# Mutations in a nanobody designed against a class IV adenylate cyclase

The target was a bacterial class IV adenylate cyclase.

Target sequence: MVDMSRGSPHNVSHGCMVHVWSNLTRGRSSRRFGSRRRTLYPRRMNDTGIETELKIPVNDLAAVRANLATLDASLISESAREENLLLDTADRELSGRGCVLRLRRHGARRILTFKGPATYDGHIKVRPEHELEIEDLETMLTVFEALGFAGVVRYEKDRETWRINDAEVVLDHTPMGDFVEVEGPPELIGSVARSLGLDPSDAVRGSYISLWSEFRARHPELDLPPDMVFGP

Starting nanobody, numbered sequentially rather than by an antibody scheme: QVQLVETGGGLVQPGGSLKLSCAASGSISSGFVVGWYRQAPGKQRELVATMFSNGSTGSEDSVKGRFTISRDNAKNTVYLQMNSLKPEDTAVYYCNAGPRLFSGEDYWGQGTQVTVSS

Structure prediction before any mutation:
Amino acid sequence: MVDMSRGSPHNVSHGCMVHVWSNLTRGRSSRRFGSRRRTLYPRRMNDTGIETELKIPVNDLAAVRANLATLDASLISESAREENLLLDTADRELSGRGCVLRLRRHGARRILTFKGPATYDGHIKVRPEHELEIEDLETMLTVFEALGFAGVVRYEKDRETWRINDAEVVLDHTPMGDFVEVEGPPELIGSVARSLGLDPSDAVRGSYISLWSEFRARHPELDLPPDMVFGP
Amino acid sequence: QVQLVETGGGLVQPGGSLKLSCAASGSISSGFVVGWYRQAPGKQRELVATMFSNGSTGSEDSVKGRFTISRDNAKNTVYLQMNSLKPEDTAVYYCNAGPRLFSGEDYWGQGTQVTVSS
């Protein structure tokens, strides 16, 4: 179990440069509901540009996956390596404001993301999020470098994505363990988590970056790399 | 393939200065992000200073104002100038060259010992 204490990833702000980052058992009575009518085209879950999510450590992703299948959730993408590069200025202006600027490669998708500062409503993370697919990661990085940014943190995980109702459920395998994220309307994501056999009160705060930093600090004997990346 | 070799470590009194050098066997000027890390006994390896691909630099708060990273591209060498050294700066210092984007290998040197003691 990862330590849940919150913290700014102070010592990871420069690490990237060196490698260094499914309608549930909802009600218990409806099973076939939703499978055919909810997946015409996936859009951002929240049309205000606001991300709302729970991040829950889990011991058994296969069990969660089985629950998703039983609930007739839609598989959006199979597990694939997700590679991430956080961008910032040398003075950490973005992270200092609680912001994230990120380039991501996930399967065939290449994604630029900006996130504003996070707040929490209980265990639910809430933050502005703006995201678009792009054609070329290298060119985008070059543009940002010309604007004074550079990659500061790398991190990887294997991500599988499902949709159930108006929520997105992702199954993340990471070098420090497994997680499920449930993103969607804040009034929905708790019940979705429970329908998957998860307890929303087990959700952790923080980014994968800050969690990795804490994990490394608790395991100094492992000499873990500064970035949360899989080994060769 | 890039090989990195650190030199310049040693024993120094509190308040003293050292300059570390990291010599690379291949070009590290534009395809890499170069940094200095340190590892004290019983602690995880921590970032000290970074030279980003766009030429800007950054450093950990605990060494800000005291440590300066620089590069001589003609010599394929990265430096860490360490001033006002404190006992808590005692560690093995590692040079690293990592990919600018996701693809590519990280390269590490073998490290050089810095000991700050009276």
């Amino acid at each position: 179990m990862v330590d849940m204490s919150r913290g700014s990833p102070h010592n990871v702000s420069h690490g990237c440069m060196v490698h260094v980052w499914s309608n549930l058992t909802r009600g218990r009575s409806s099973r076939r509901f939703g499978s055919r009518r909810r997946t015409l085209y996936p859009r951002r879950m929240n049309d205000t540009g606001i991300e709302t999510e729970l991040k829950i450590p889990v011991n058994d992703l296969a069990a969660v996956r089985a629950n998703l299948a039983t609930l007739d959730a839609s598989l959006i993408s199979e597990s694939a390596r997700e590679e991430n590069l956080l961008l910032d200025t040398a003075d950490r202006e973005l992270s200092g404001r609680g912001c994230v600027l990120r380039l991501r490669r996930h399967g065939a998708r290449r994604i630029l993301t900006f996130k504003g500062p996070a707040t929490y409503d209980g265990h639910i993370k809430v933050r502005p999020e703006h995201e678009l697919e792009i054609e070329d990661l290298e060119t985008m990085l070059t543009v940002f470098e010309a604007l004074g940014f550079a990659g500061v943190v790398r991190y990887e995980k294997d991500r599988e994505t499902w949709r159930i109702n108006d929520a997105e459920v992702v199954l993340d395998h990471t070098p420090m363990g497994d997680f499920v994220e449930v993103e969607g309307p804040p009034e929905l994501i708790g019940s979705v988590a429970r329908s998957l056999g998860l307890d929303p009160s087990d959700a952790v705060r923080g980014s994968y970056i800050s969690l990795w930093s804490e994990f490394r600090a608790r395991h100094p004997e492992l000499d873990l790399p500064p970035d949360m990346v899989f080994g060769p | 393939q890039v090989q990195l070799v650190e030199t310049g470590g040693g024993l120094v009194q509190p308040g003293g200065s050292l300059k570390l050098s990291c010599a690379a066997s291949g070009s590290i000027s534009s395809g890499f992000v170069v940094g200095w890390y340190r590892q004290a006994p019983g602690k995880q390896r921590e970032l000290v200073a970074t030279m980003f691909s766009n030429g800007s630099t950054g450093s950990e708060d605990s060494v800000k104002g005291r440590f300066t990273i620089s590069r001589d591209n003609a010599k394929n060498t990265v430096y860490l100038q360490m001033n006002s050294l404190k006992p808590e700066d005692t560690a093995v210092y590692y040079c690293n060259a990592g990919p600018r984007l996701f693809s590519g290998e990280d390269y590490w040197g073998q490290g050089t010992q810095v000991t700050v003691s009276s």

All structures and binding outcomes were predicted from modelled complexes, and none was measured.

## The CDR2 contact patch and the flanks of CDR3

What N54M did in the first trial was reduce predicted binding relative to the starting design. In the binder's CDR2, Asn54 had rested against target Glu145 and hydrogen-bonded to the backbone of target Phe149. Methionine kept only the Glu145 contact, and the pose shifted. Losing the polar amide may have mattered, even though binder Lys64 gained a salt bridge to target Asp91.

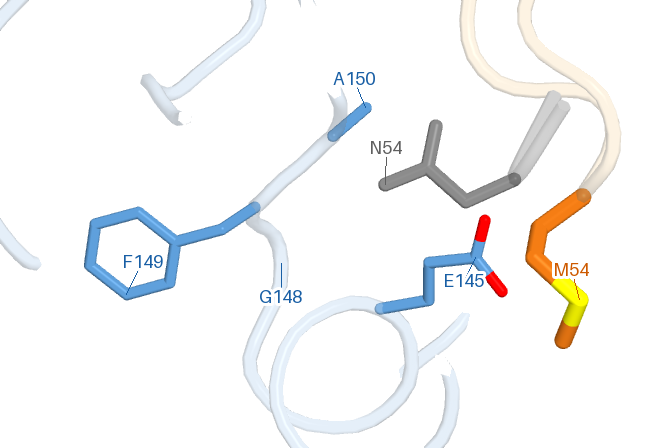
N54M near target Glu145 and Phe149, with the old side chain in gray, the new one in orange and target residues in blue. Here and below, any dashes link polar atoms that lie close in one sampled model; the text follows the consensus of the predictions, so the two can differ.

The variant with G35L and S103Y showed a loss in predicted affinity. Binder position 35, in CDR1, made no stable target contact with either residue. In CDR3, Tyr103 retained the serine's hydrogen bond to target Arg105 and added packing against Arg105 and Glu138. The pose moved, perhaps to accommodate the added bulk, but either mutation could have been responsible.

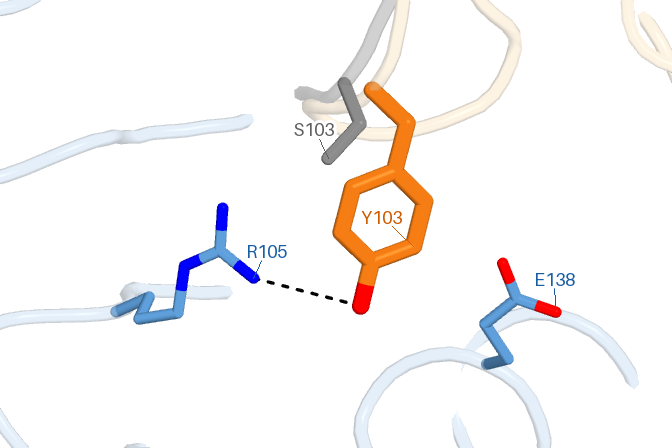
S103Y beside target Arg105 and Glu138.

F52S with N54Y appeared to impair modelled binding severely. Binder Phe52 had covered a nonpolar patch formed by target Met17, Ala90, Ala150 and Val152, whereas serine only grazed Glu145. Binder Tyr54 lay against target Thr142 and Glu145 without the asparagine's hydrogen bond, and in the altered pose binder Ser103 lost its bond to target Arg105. Uncovering the patch was a plausible cause, although the mutations were not separated.

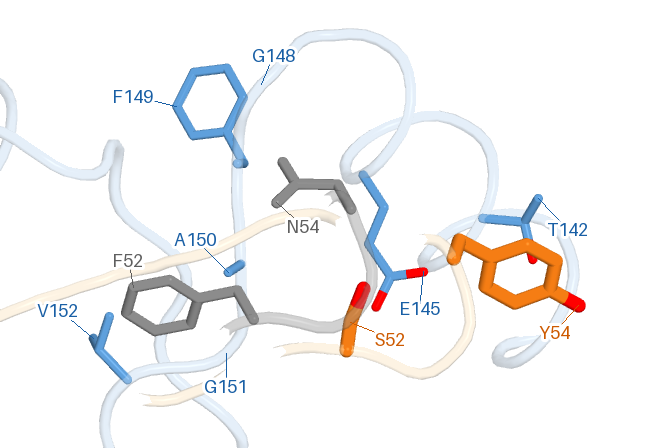
F52S and N54Y with target Thr142, Glu145, Phe149, Ala150 and Val152.

Put simply, E105P was predicted to make the binder hold the target more tightly, and this variant became the working design. Neither glutamate nor proline at this CDR3 position touched the target consistently, so direct contacts did not explain the gain. The pose shifted, and proline may have restricted the loop to a favorable shape.

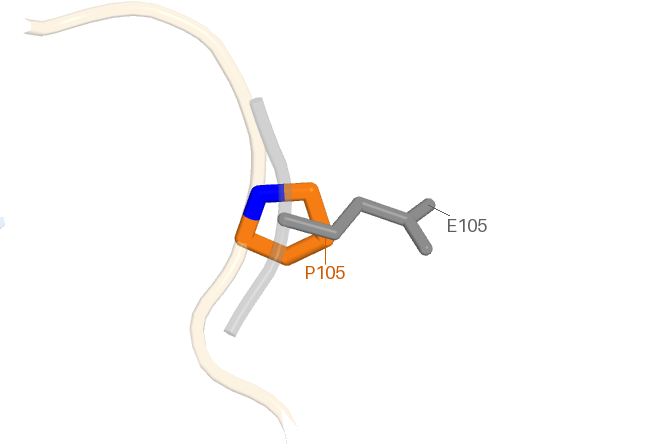
E105P, with no target residue close enough to be drawn.

## The tip of CDR3

The reading for L101Y with F102D was a probable large loss in computed affinity. Binder Leu101 had lain along target Leu137, Glu138 and Leu141, while binder Phe102 sat against target Glu83, Asn84, Leu85, Leu103, Arg104, Arg105 and Leu137. The variant could not be placed reliably, so its contacts were unknown. Burying a carboxylate in place of a phenyl ring would likely be costly, but the tyrosine may also have contributed.

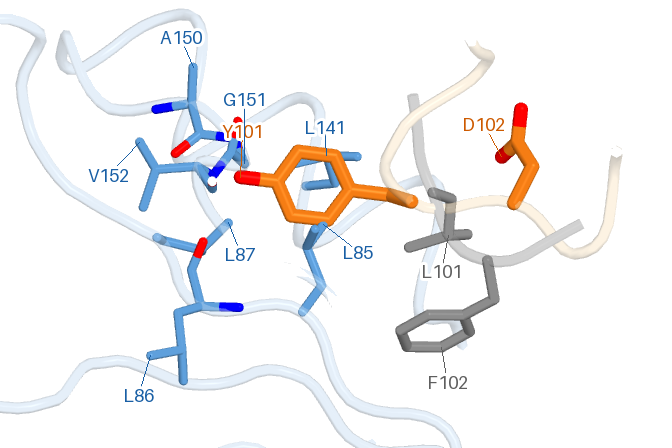
L101Y and F102D laid onto the working design's pose, with target Leu85, Leu141 and Val152 among the residues drawn.

The predicted effect of N54Y with F102L on binding was strongly negative. Binder Leu102 still met target Glu83, Asn84, Leu85 and Arg105 but no longer reached Leu103, Arg104 or Leu137. Binder Tyr54 stayed against target Glu145, while hydrogen bonds to the target backbone disappeared from both position 54 and framework Gln44. Poorer filling by leucine and the missing bonds could each have played a part.

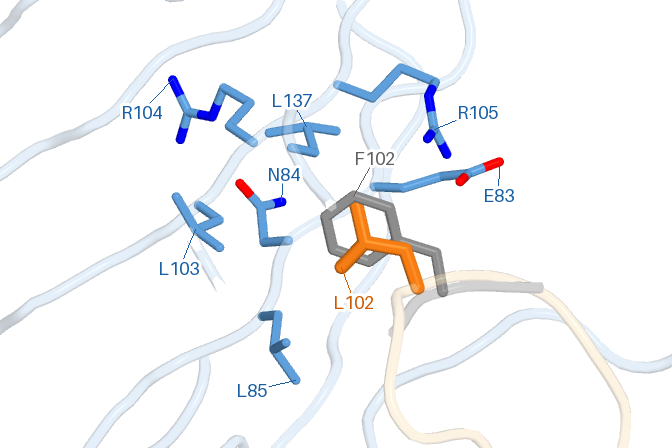
F102L among target Glu83, Leu85, Leu103, Arg104, Arg105 and Leu137.

What F102Y did on its own was reduce predicted binding sharply. Tyrosine preserved most of the phenylalanine's packing and formed hydrogen bonds to the backbone of target Leu103 and Arg104, so the contacts offered no obvious explanation. One possibility was that removing water from the hydroxyl and fitting it into this site cost more than the new bonds returned.

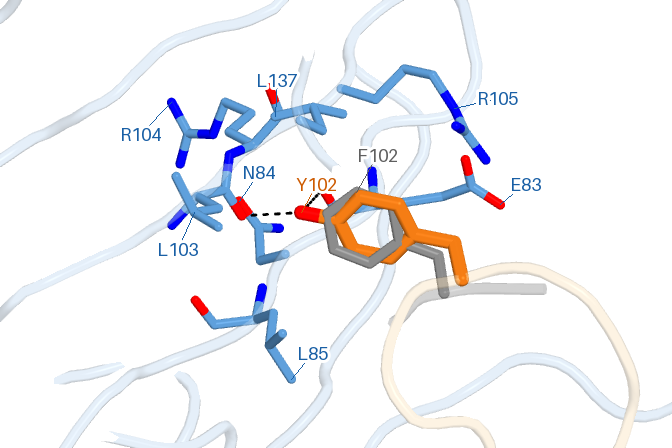
F102Y with target Leu85, Leu103, Arg104 and Leu137.

## The CDR2 patch and the neighboring acidic helix

Variant F52L, modelled against the target, showed a gain in affinity and joined E105P in the working design. Leucine touched the same target residues as phenylalanine had in that design: Ala90, Ala150 and Val152. Its branched aliphatic chain may have fitted these small nonpolar groups better than a flat ring. Binder Asn54 lost its hydrogen bond to target Phe149, which suggested that this bond was dispensable here.

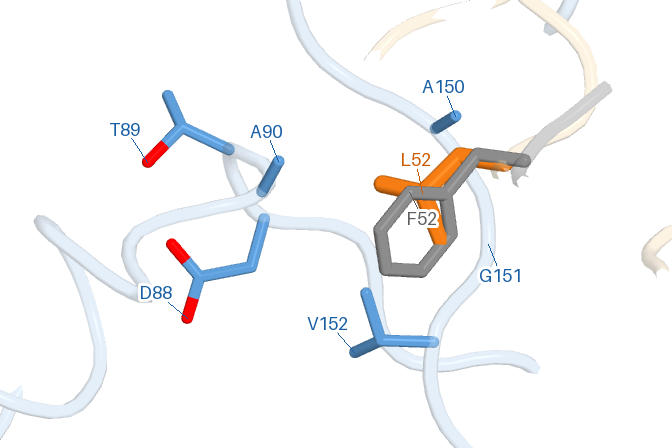
F52L facing target Ala90, Ala150 and Val152.

R100K appeared to impair binding in the model. Binder Arg100 had formed salt bridges with Glu138 and Glu145 of a target helix, hydrogen-bonded to its Thr142 and leaned on Leu141 and Glu145. Lysine retained only the Glu145 bridge and the Leu141 contact. Although contacts also changed elsewhere, the likely reason was that a single amine could not span as many partners as the broad guanidinium group.

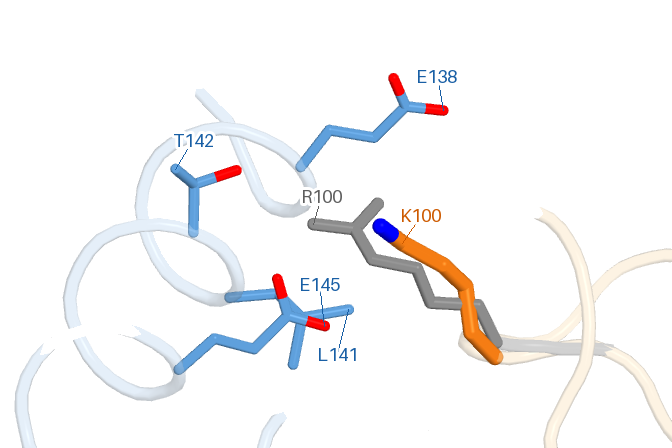
R100K alongside target Glu138, Leu141, Thr142 and Glu145.

In short, S103G left the binder's predicted hold on the target about as before, and it was not carried forward. By this stage binder Ser103 only brushed target Arg105, and glycine made a similarly marginal contact with target Glu83. The serine hydroxyl apparently contributed little in this pose.

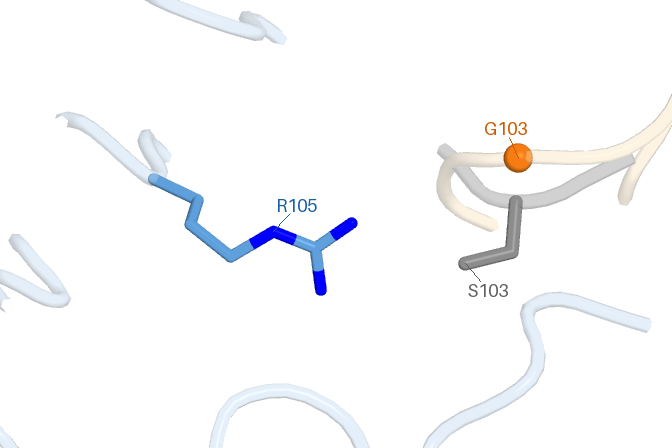
S103G next to target Arg105.

The assessment of L52T was a probable large drop in predicted affinity. Of the target residues covered by binder Leu52, threonine kept Ala150 and gave up Ala90 and Val152. The pose shifted, and binder Arg100 no longer packed against target Glu145. Together with the earlier serine variant, this suggested that short, polar side chains covered the patch inadequately.

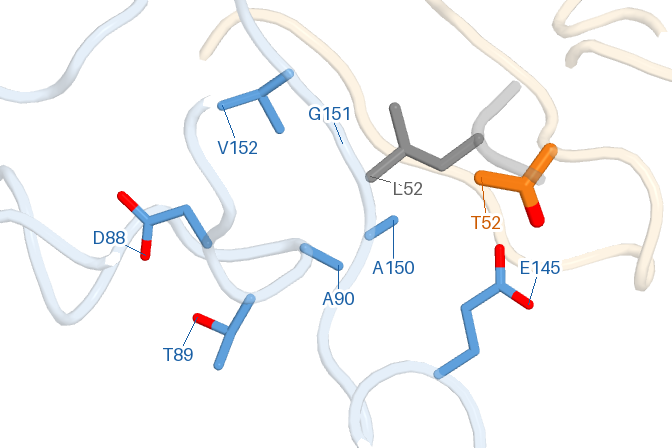
L52T with target Ala90, Glu145, Ala150 and Val152.

## CDR3's charged surroundings and the edge of CDR2

The computed effect of G98K with S103D on binding was positive, and both mutations entered the working design. Binder Gly98 had lacked a stable contact, whereas Lys98 formed a salt bridge with target Asp227. Binder Asp103 turned a marginal contact with target Arg105 into a salt bridge, despite lying near the like-charged target Glu138.

Elsewhere, binder Lys64 paired with target Asp91, and the backbone of binder Gly104 bonded to target Arg154. Against this, binder Asp106 approached target Asp227, and binder Pro99 and Phe102 lost packing contacts. Better charge pairing probably outweighed these costs, but neither mutation could be credited alone.

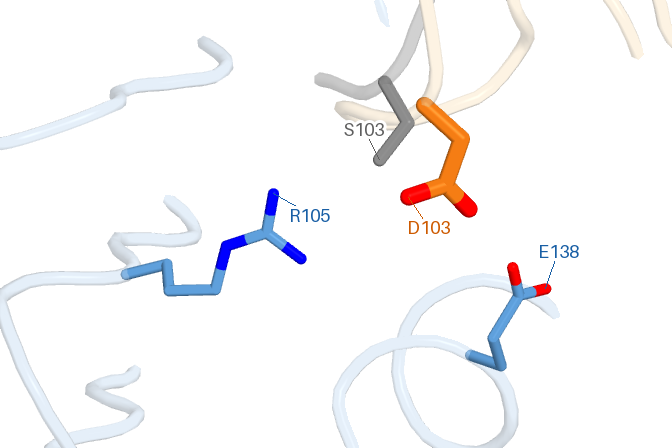
S103D with target Arg105 and Glu138.

What F102V did was weaken predicted binding. Binder Phe102 had been in contact with target Glu83, Asn84, Leu85, Arg105 and Leu137. Valine kept only Glu83 and added a hydrogen bond from its backbone to target Arg154. It was presumably too short to fill the space the ring had occupied.

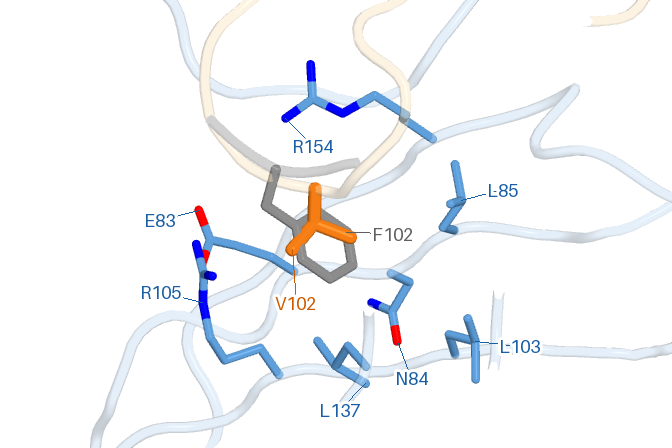
F102V amid target Glu83, Leu85, Arg105, Leu137 and Arg154.

Variant T57I showed essentially no change in predicted affinity and was not retained. Threonine and isoleucine at this CDR2 position both only skimmed target Ala90, so the added hydrophobicity probably had little to act on. The salt bridge between binder Asp103 and target Arg105 disappeared without evident penalty, a reason not to assign the earlier gain to that bridge alone.

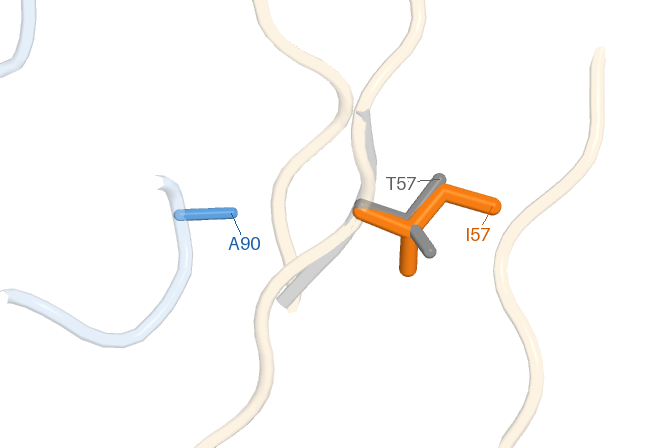
T57I near target Ala90.

F102W with G104L appeared to impair computed binding. Tryptophan contacted the same target residues as binder Phe102, while binder Leu104 scarcely reached target Arg154 and lacked the glycine's backbone hydrogen bond. Binder Leu101 also lost contact with target Leu137, and binder Asp103 lost its salt bridge. Extra bulk at either position may have distorted the loop.

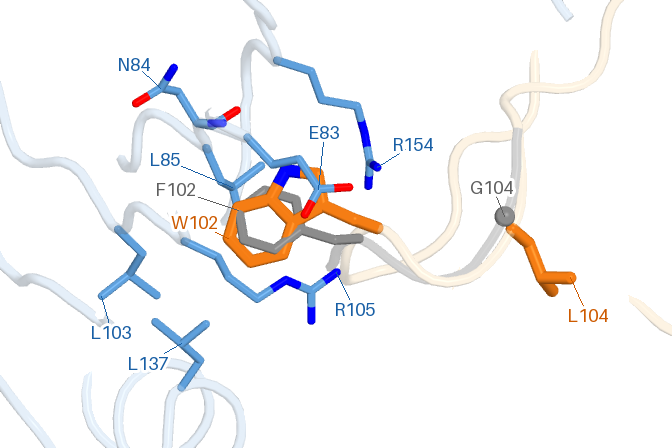
F102W and G104L with target Leu85, Arg105, Leu137 and Arg154.

## The interface as a whole

The best design carried F52L, G98K, S103D and E105P. It was predicted to bind far better than the starting nanobody, and its interface was modelled with confidence.

Final sequence: QVQLVETGGGLVQPGGSLKLSCAASGSISSGFVVGWYRQAPGKQRELVATMLSNGSTGSEDSVKGRFTISRDNAKNTVYLQMNSLKPEDTAVYYCNAKPRLFDGPDYWGQGTQVTVSS

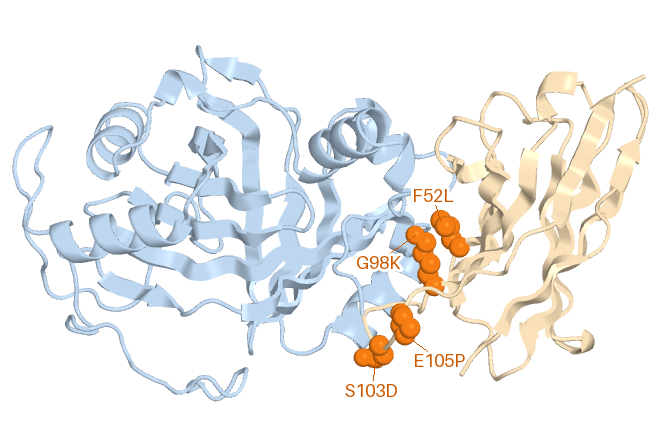
The final complex, with the target in pale blue, the binder in pale orange and the side chains that differ from the start as orange spheres.

The predictions favored a binder with two nonpolar anchors flanked by matched charges. At binder position 52, leucine best suited the patch of target Ala90, Ala150 and Val152. At position 102, phenylalanine was preferred against the target strands bearing Leu85 and Arg105, with binder Leu101 resting on the adjacent helix. That helix's glutamates favored arginine over lysine at binder position 100.

Around these anchors, the models favored binder Lys98 and Asp103 together, opposite target Asp227 and Arg105, along with proline at binder position 105 and retention of Asn54 and probably Gly104. Framework contacts with target Arg216, Asp223 and Pro226 completed the interface but were not tested by mutation. The changes to avoid, on these predictions, were short polar residues at position 52 and smaller, more polar or bulkier residues at 102, although only valine and tyrosine were tested there in isolation.